A minibinder against the phosphatase domain of Yvh1

The surface covered by this binder lay on the tyrosine-protein phosphatase domain of Yvh1 from Schizosaccharomyces pombe. It was built largely from loops, with aromatic and aliphatic side chains set among polar and charged ones. All the structures and binding effects described here were computed, and none was measured.

The target had this sequence: NDLSEISKNLYISSWKTASELVSTSDKGIDYTLSAMSINPNLSVPEQQHLWLQIEDSSSQNILQYFEKSNKFIAFALSKNAKVLVHCFAGISRSVTLVAAYLMKENNWNTEEALSHINERRSGISPNANFLRQLRVYFECNYQ

The 63-residue minibinder started as: QSIEEILKKIFKEYLERLKKRNGVSEEFTKFQIELLEAAYKQALEKGDVQLFERFFKEAINDQ

Predicted complex (target, then binder):
Amino acid sequence: NDLSEISKNLYISSWKTASELVSTSDKGIDYTLSAMSINPNLSVPEQQHLWLQIEDSSSQNILQYFEKSNKFIAFALSKNAKVLVHCFAGISRSVTLVAAYLMKENNWNTEEALSHINERRSGISPNANFLRQLRVYFECNYQ
Amino acid sequence: QSIEEILKKIFKEYLERLKKRNGVSEEFTKFQIELLEAAYKQALEKGDVQLFERFFKEAINDQ
């Protein structure tokens, strides 16, 4: 499986790994954030799942979701719970959302956040539109 | 034609389309094939051809 721990209790994976983890009785993941254009079809309690309808495209406004995504991640982590952020391949949408969280949490620019993630998950590649939106997020002081 | 037969046919077509893409590494293509295989199994379990078609759309949008 392609599960990567990016920070304490904060994980990124593909949709395949997310599906495998949440469908087993192991219950290693407490909260799931899905960044997919279609219903991820995960067997998770609704109160422990946030689905954001996001395309991995040059026209998708992902910045509009950073505040909601950050609050969901922060809430899970405040309970010392494990939170998984995933998309289909786990290289663009999920990476972008986690980068936005790390940027605000650590006062990082885009490159610092992506470097931190890349050290812990190889092959990340947010699309150019998302990179631009992360830089806008930084320039606007995470707002 | 049964749903299983339809899904198998579509799965073969989708695999060929993934393998023919330009500018995508073989390593990433193999990774996406694994994801598509997982999606195929879920679609078979639910008997849902449209679900599988939506997952494939999701796979090509990850380029």
């Amino acid at each position: 499986n392609d599960l990567s721990e990016i920070s304490k209790n904060l994980y990124i994976s593909s949709w395949k790994t997310a599906s495998e983890l949440v469908s087993t009785s192991d219950k290693g993941i407490d909260y799931t954030l899905s960044a997919m254009s279609i219903n991820p079809n995960l067997s998770v309690p609704e109160q422990q799942h946030l689905w954001l309808q996001i395309e991995d495209s040059s026209s998708q406004n992902i910045l509009q979701y950073f505040e909601k995504s950050n609050k969901f991640i922060a809430f899970a982590l405040s309970k010392n719970a494990k939170v998984l952020v995933h998309c289909f391949a786990g290289i663009s949408r999920s990476v972008t959302l986690v980068a936005a969280y790390l940027m605000k949490e650590n006062n990082w620019n885009t490159e610092e956040a992506l470097s931190h993630i890349n050290e812990r998950r190889s092959g990340i590649s947010p699309n150019a539109n998302f990179l631009r939106q992360l830089r806008v997020y930084f320039e606007c002081n995470y707002q | 034609q049964s749903i299983e037969e339809i899904l198998k046919k579509i799965f073969k077509e989708y695999l060929e389309r993934l393998k023919k893409r330009n500018g995508v590494s073989e390593e990433f293509t193999k990774f996406q094939i694994e994801l598509l295989e997982a999606a195929y199994k879920q679609a078979l379990e639910k008997g849902d051809v449209q679900l599988f078609e939506r997952f494939f759309k999701e796979a090509i949008n990850d380029q």

The binder's second helix ran across the target's W15, K16, F88, A89 and I91, while its third helix and tail met the target's M36, S37, I38, F88 and R93. Each variant was made from the working design, meaning the best so far, and compared with it.

The first swap was L35I, in the second helix, where the leucine lay against the target's K16, F88 and A89. Predicted binding improved greatly, and this became the working design. The isoleucine kept those partners and also reached the target's S14, while binder F28 and F55 picked up target A89 and M36, respectively. A snugger fit across the patch probably accounted for the gain.

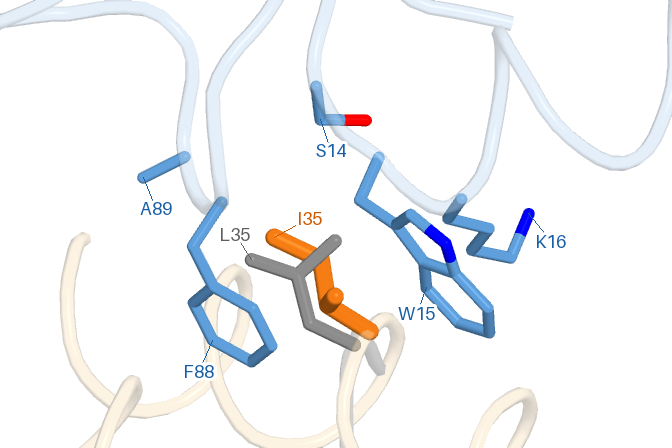
L35I is shown beside target S14, W15, K16, F88 and A89, with the old side chain gray, the new one orange and target residues blue. Dashes in these pictures mark polar contacts in a single prediction; the text follows the consensus of the predictions, so the two can differ.

Next came F31Y, a turn earlier, where the phenylalanine touched the target's D2 and A89. Set against the working design, the variant was predicted to bind better, and it was kept. The tyrosine still rested on target A89, but now hydrogen-bonded to its backbone and to target D2 and R121. The added hydroxyl apparently suited a ring surrounded by polar groups.

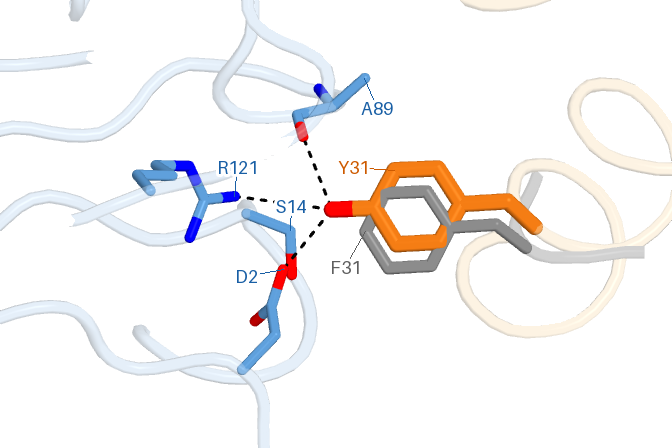
F31Y is shown with target D2, S14, A89 and R121.

I35H put histidine in place of the isoleucine nestled among the target's S14, K16, F88 and A89. Predicted affinity fell steeply, so isoleucine stayed. The variant could not be placed reliably on the target, leaving no contacts to inspect. A flat, polar ring was plausibly a poor match for a site that had held an aliphatic side chain.

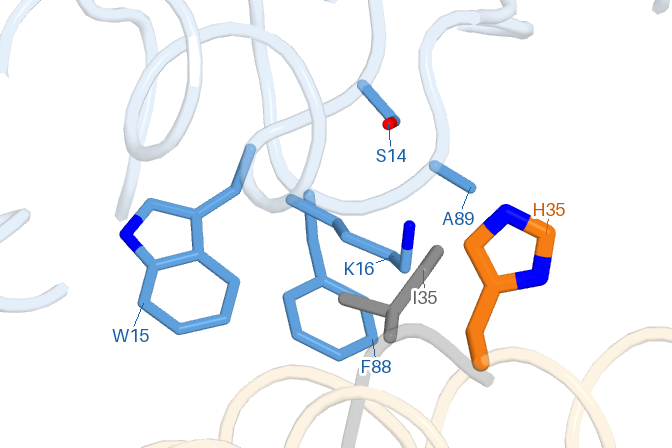
I35H is shown with target S14, W15, K16, F88 and A89.

In the third helix, F55V replaced a ring that touched the target's W15, M36, I38, P40 and F88. The consequence was a large loss of predicted binding, and the swap was dropped. No dependable bound arrangement emerged. Valine is hydrophobic too, but it was probably too short to span this broad patch.

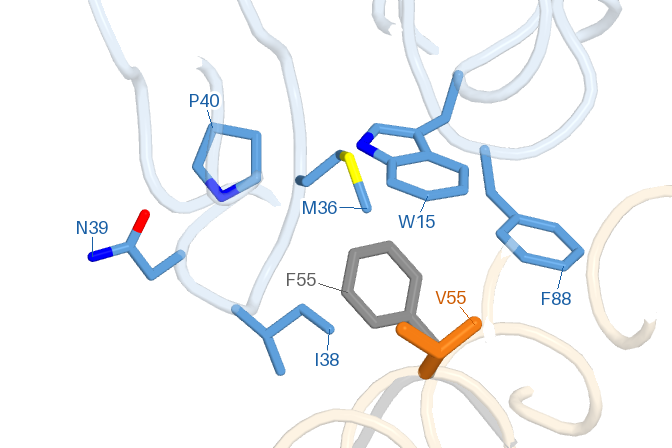
F55V is laid onto the earlier design's pose, near target W15, M36, I38, P40 and F88.

Next door, R54G removed an arginine side chain that leaned on the target's I38. Compared with the working design, its modelled binding was better, and glycine was carried forward. It only grazed target I38, and binder E58 lost a hydrogen bond to that residue's backbone, but binder K46 and L51 now met target N41. Shedding the long side chain may have let the helices settle differently.

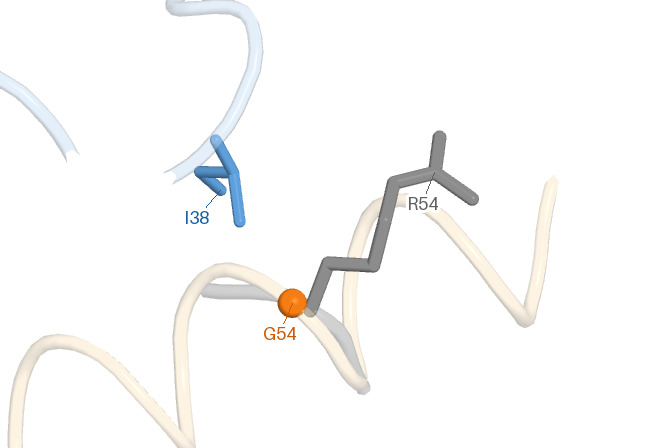
R54G is shown with target I38.

Q42F changed a second-helix glutamine that touched the target's W15 and hydrogen-bonded to its N41. Predicted affinity stayed about the same, and the swap was not adopted. The phenylalanine lay against both residues without the hydrogen bond. Binder Y31 also lost its bond to target D2, and binder Q32 and L36 came away from target F88. The ring's packing may have roughly offset those losses.

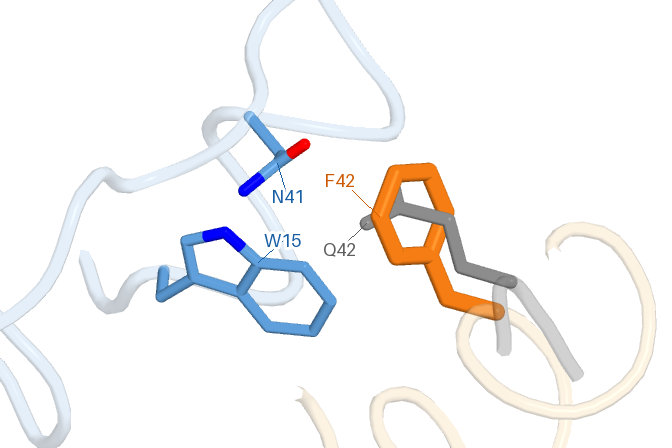
Q42F is shown with target W15 and N41.

A59L enlarged a third-helix alanine that sat against the target's F88. Computed binding worsened sharply, and alanine remained. The leucine still touched target F88, but binder Q32 and L36 no longer did, and binder F28 left target A89. The likely explanation was that the extra bulk propped the binder away from the surface.

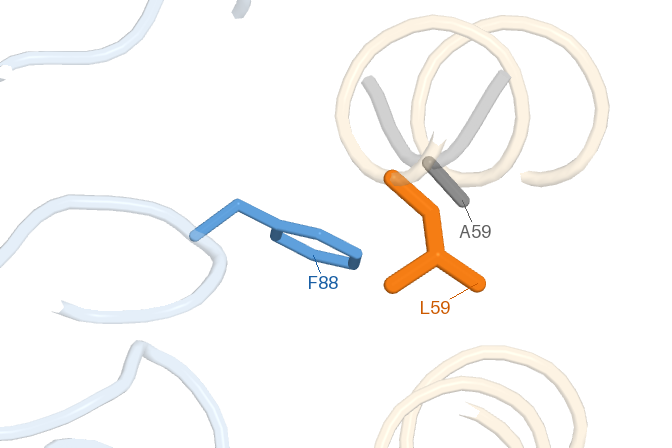
A59L is shown with target F88.

E34D shortened a second-helix glutamate that only brushed the target's K16. The prediction put it about level with the working design, which was left unchanged. The aspartate made the same glancing contact, and binder L51 lost touch with target N41. Keeping the charge at a peripheral position presumably disturbed little.

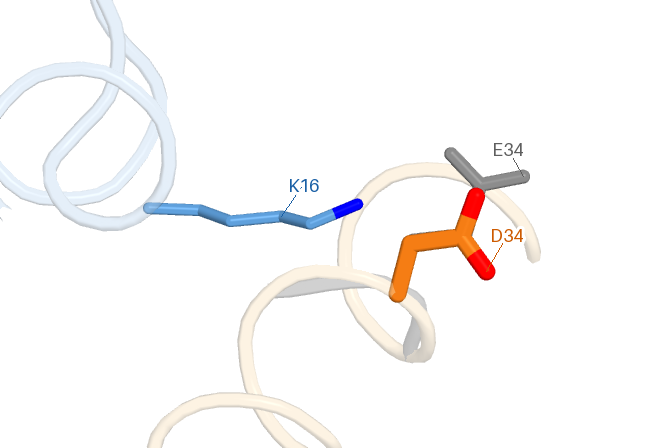
E34D is shown with target K16.

Q32I/E34D/Q42F/K57R combined two earlier swaps with two new ones. Beforehand, binder Q32 touched target F88, E34 brushed target K16, Q42 met target W15 and N41, and K57 had no consistent partner. Predicted affinity went up, and all four entered the working design.

Binder F42 lay against target W15 and N41, while I32, D34 and R57 only skimmed target A89, K16 and I38, respectively. Some contacts disappeared, including the hydrogen bond from binder Y31 to target D2. E34D and Q42F had each been neutral alone, so the gain could have come from the other swaps or from the combination. The contacts did not explain it.

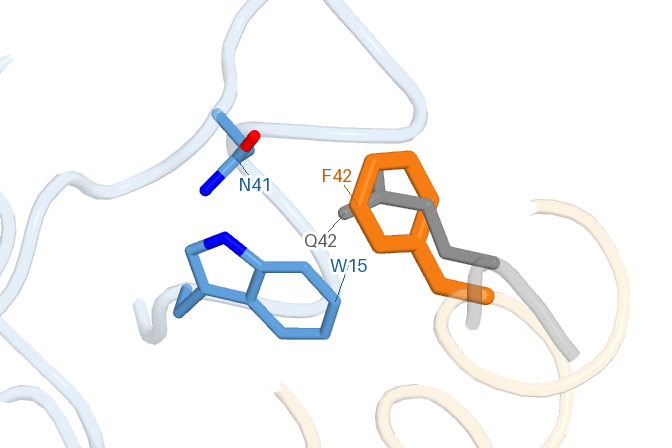
Q42F, from the combined variant, is shown with target W15 and N41.

E37K reversed the charge of a second-helix glutamate with no lasting contact on the target. Predicted binding held about steady, and the working design kept its glutamate. The lysine found no regular partner either, which suggested that this position lay outside the interface.

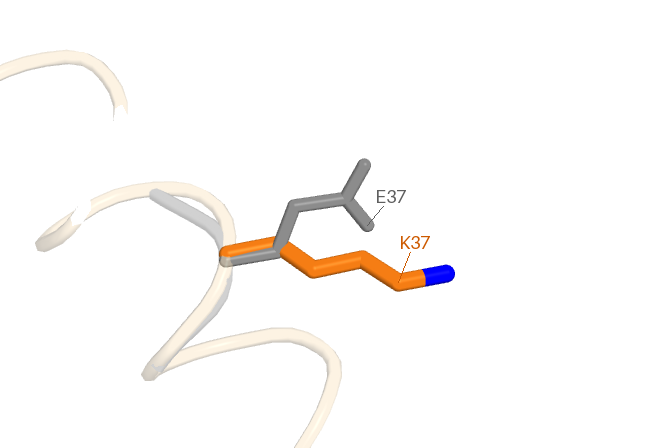
E37K is shown with no target residue near enough to draw.

Y31M/I35A altered two second-helix residues together. The tyrosine had hydrogen-bonded to the target's R121 and A89 backbone, and the isoleucine had touched its S14, K16, F88 and A89. Against the working design, expected binding was far worse, and both swaps were discarded. The methionine scarcely reached target A89 and I91, and the alanine retained only target F88, which binder I32 now also touched. Lost hydrogen bonds and lost packing could both have contributed.

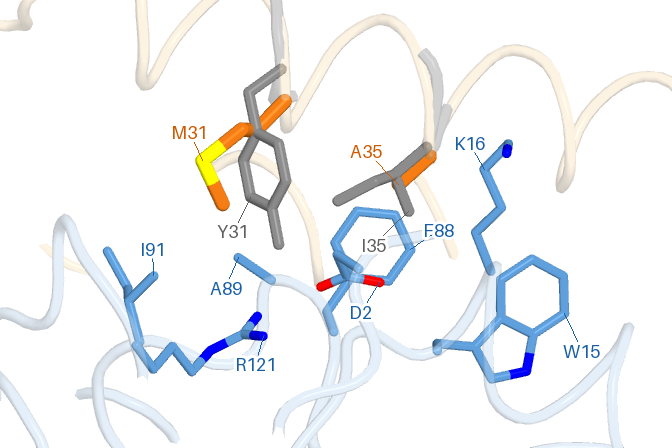
Y31M/I35A is shown with target D2, W15, K16, F88, A89, I91 and R121.

D34W/I35Q/F55I/N61Y involved both contacting helices. Binder D34 and N61 had lightly touched target K16 and D56, respectively, while binder I35 and F55 had pressed against target F88 and the surface around it. Predicted affinity dropped a long way, and nothing was kept. The model gave no trustworthy placement. Disturbing positions 35 and 55 was a plausible cause, given the earlier single swaps, but no one change could be blamed.

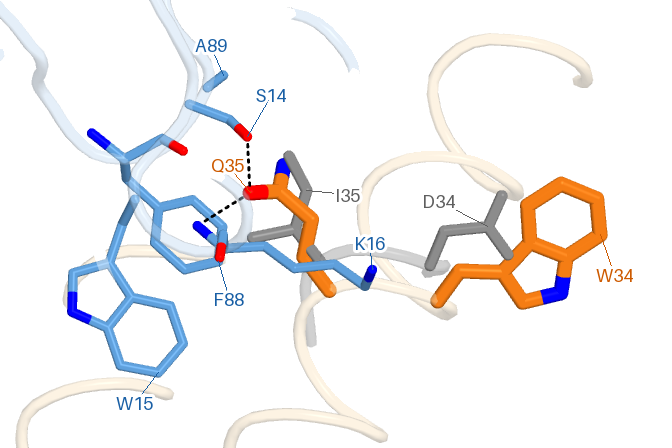
D34W and I35Q are shown with target S14, W15, K16, F88 and A89.

F28R/D62V changed a second-helix phenylalanine that touched the target's I91, along with an aspartate in the binder's tail. That aspartate contacted target A89, hydrogen-bonded to its backbone and formed a salt bridge with target R93, while also sitting near the like charge of target D56. Predicted binding improved, and the pair was carried forward.

The arginine kept the contact with target I91 and added a hydrogen bond to the backbone of target G123. The valine simply rested on target A89, while binder Y31 gained target I91 and binder L36 regained target F88. The new bond, relief of charge repulsion, or both may have outweighed the aspartate's lost polar contacts.

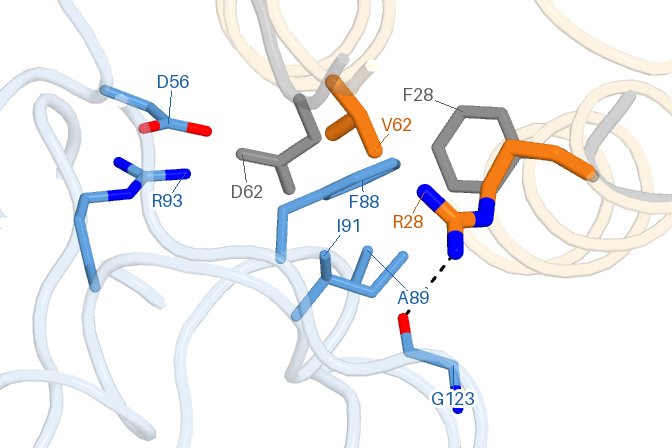
F28R/D62V is shown with target D56, F88, A89, I91, R93 and G123.

I35L restored the original leucine where isoleucine touched the target's S14, K16, F88 and A89. Its computed binding was judged roughly equivalent to the working design's, so isoleucine stayed. This time leucine reached all the same residues, including target S14. Binder Y31 regained its hydrogen bond to target D2, while binder D34 and L36 lost packing contacts. Isoleucine's early advantage therefore seemed to depend on the surrounding sequence.

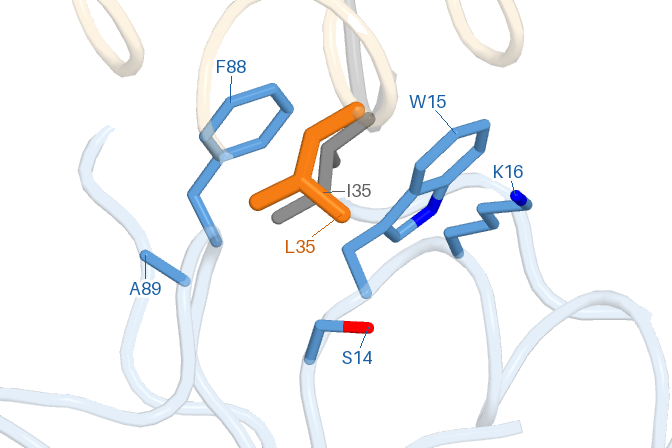
I35L is shown with target S14, W15, K16, F88 and A89.

R57N/E58R swapped neighbours in the third helix. The arginine had only grazed the target's I38. The glutamate had touched target M36 and F88, hydrogen-bonded to the side chain and backbone of target S37, and formed a salt bridge with target R93. Predicted affinity went down sharply, and the pair was rejected. No reliable complex was obtained. Putting a positive charge beside target R93 was the likelier cause, although the swaps were not tested separately.

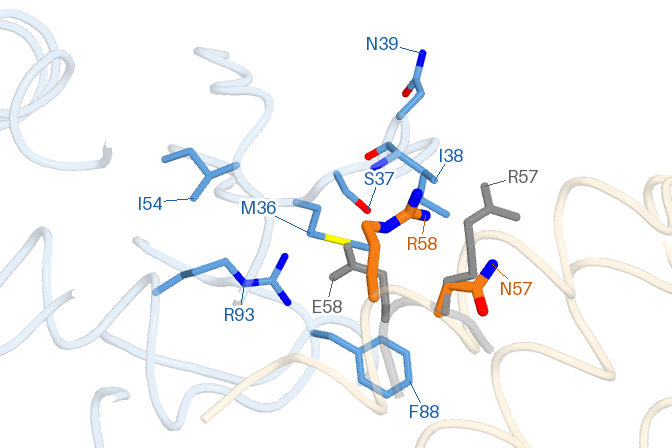
R57N/E58R is laid onto the earlier design's pose, near target M36, S37, I38, F88 and R93.

A59M put methionine in place of the alanine facing the target's F88. Modelled binding worsened, and alanine was retained. The methionine touched target F88, and binder E58 added contacts with target S37 and R93, but binder L36 lost target F88, as it had with A59L. Space again seemed tight, with flexible methionine perhaps easier to accommodate than branched leucine.

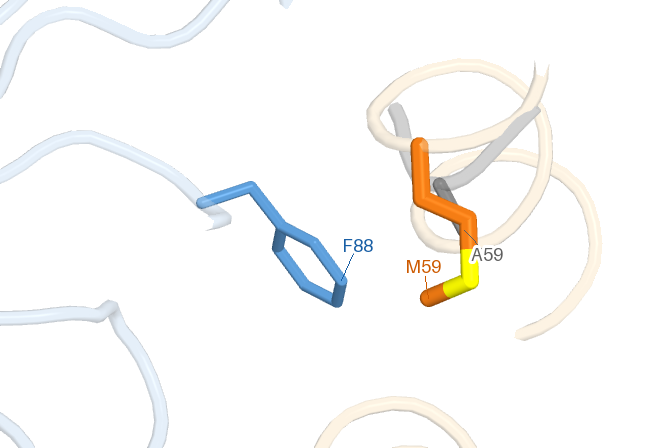
A59M is shown with target F88.

The best design overall carried F28R/F31Y/Q32I/E34D/L35I/Q42F/R54G/K57R/D62V. It was predicted to bind far better than the starting design, and its interface was modelled with confidence.

Its sequence was: QSIEEILKKIFKEYLERLKKRNGVSEERTKYIIDILEAAYKFALEKGDVQLFEGFFREAINVQ

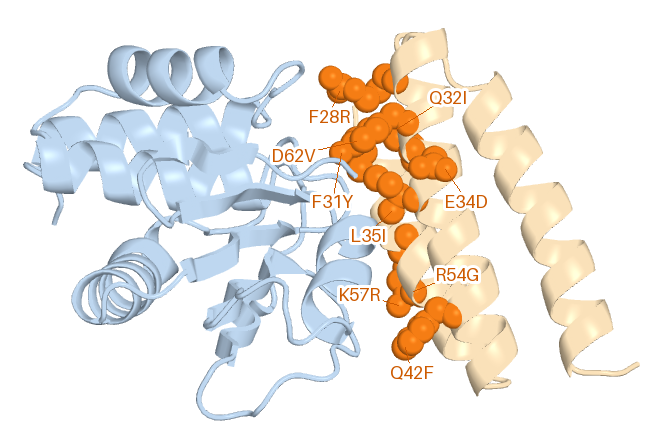
The whole final complex is shown with the target pale blue, the binder pale orange and the side chains that differ from the start as orange spheres.

The predictions favored a binder that gathered hydrophobic side chains around the target's F88 and W15. That meant isoleucine or leucine at binder position 35, a broad phenylalanine at 55 and a small alanine at 59. Beside this core they favored tyrosine at 31, bonding to target R121 and the A89 backbone, and apparently glutamate at 58, engaging target S37 and R93. Glycine was preferred to arginine at binder position 54, and arginine at 28 with valine at 62 helped as a pair. Positions 34, 37 and 42 tolerated the single swaps tried.

The predictions argued against histidine at binder position 35, shrinking the side chain at 55 and adding bulk at 59. Less directly, since the evidence came from combined swaps, they also argued against small or other polar residues at 35, giving up the tyrosine at 31 and reversing the charge at 58.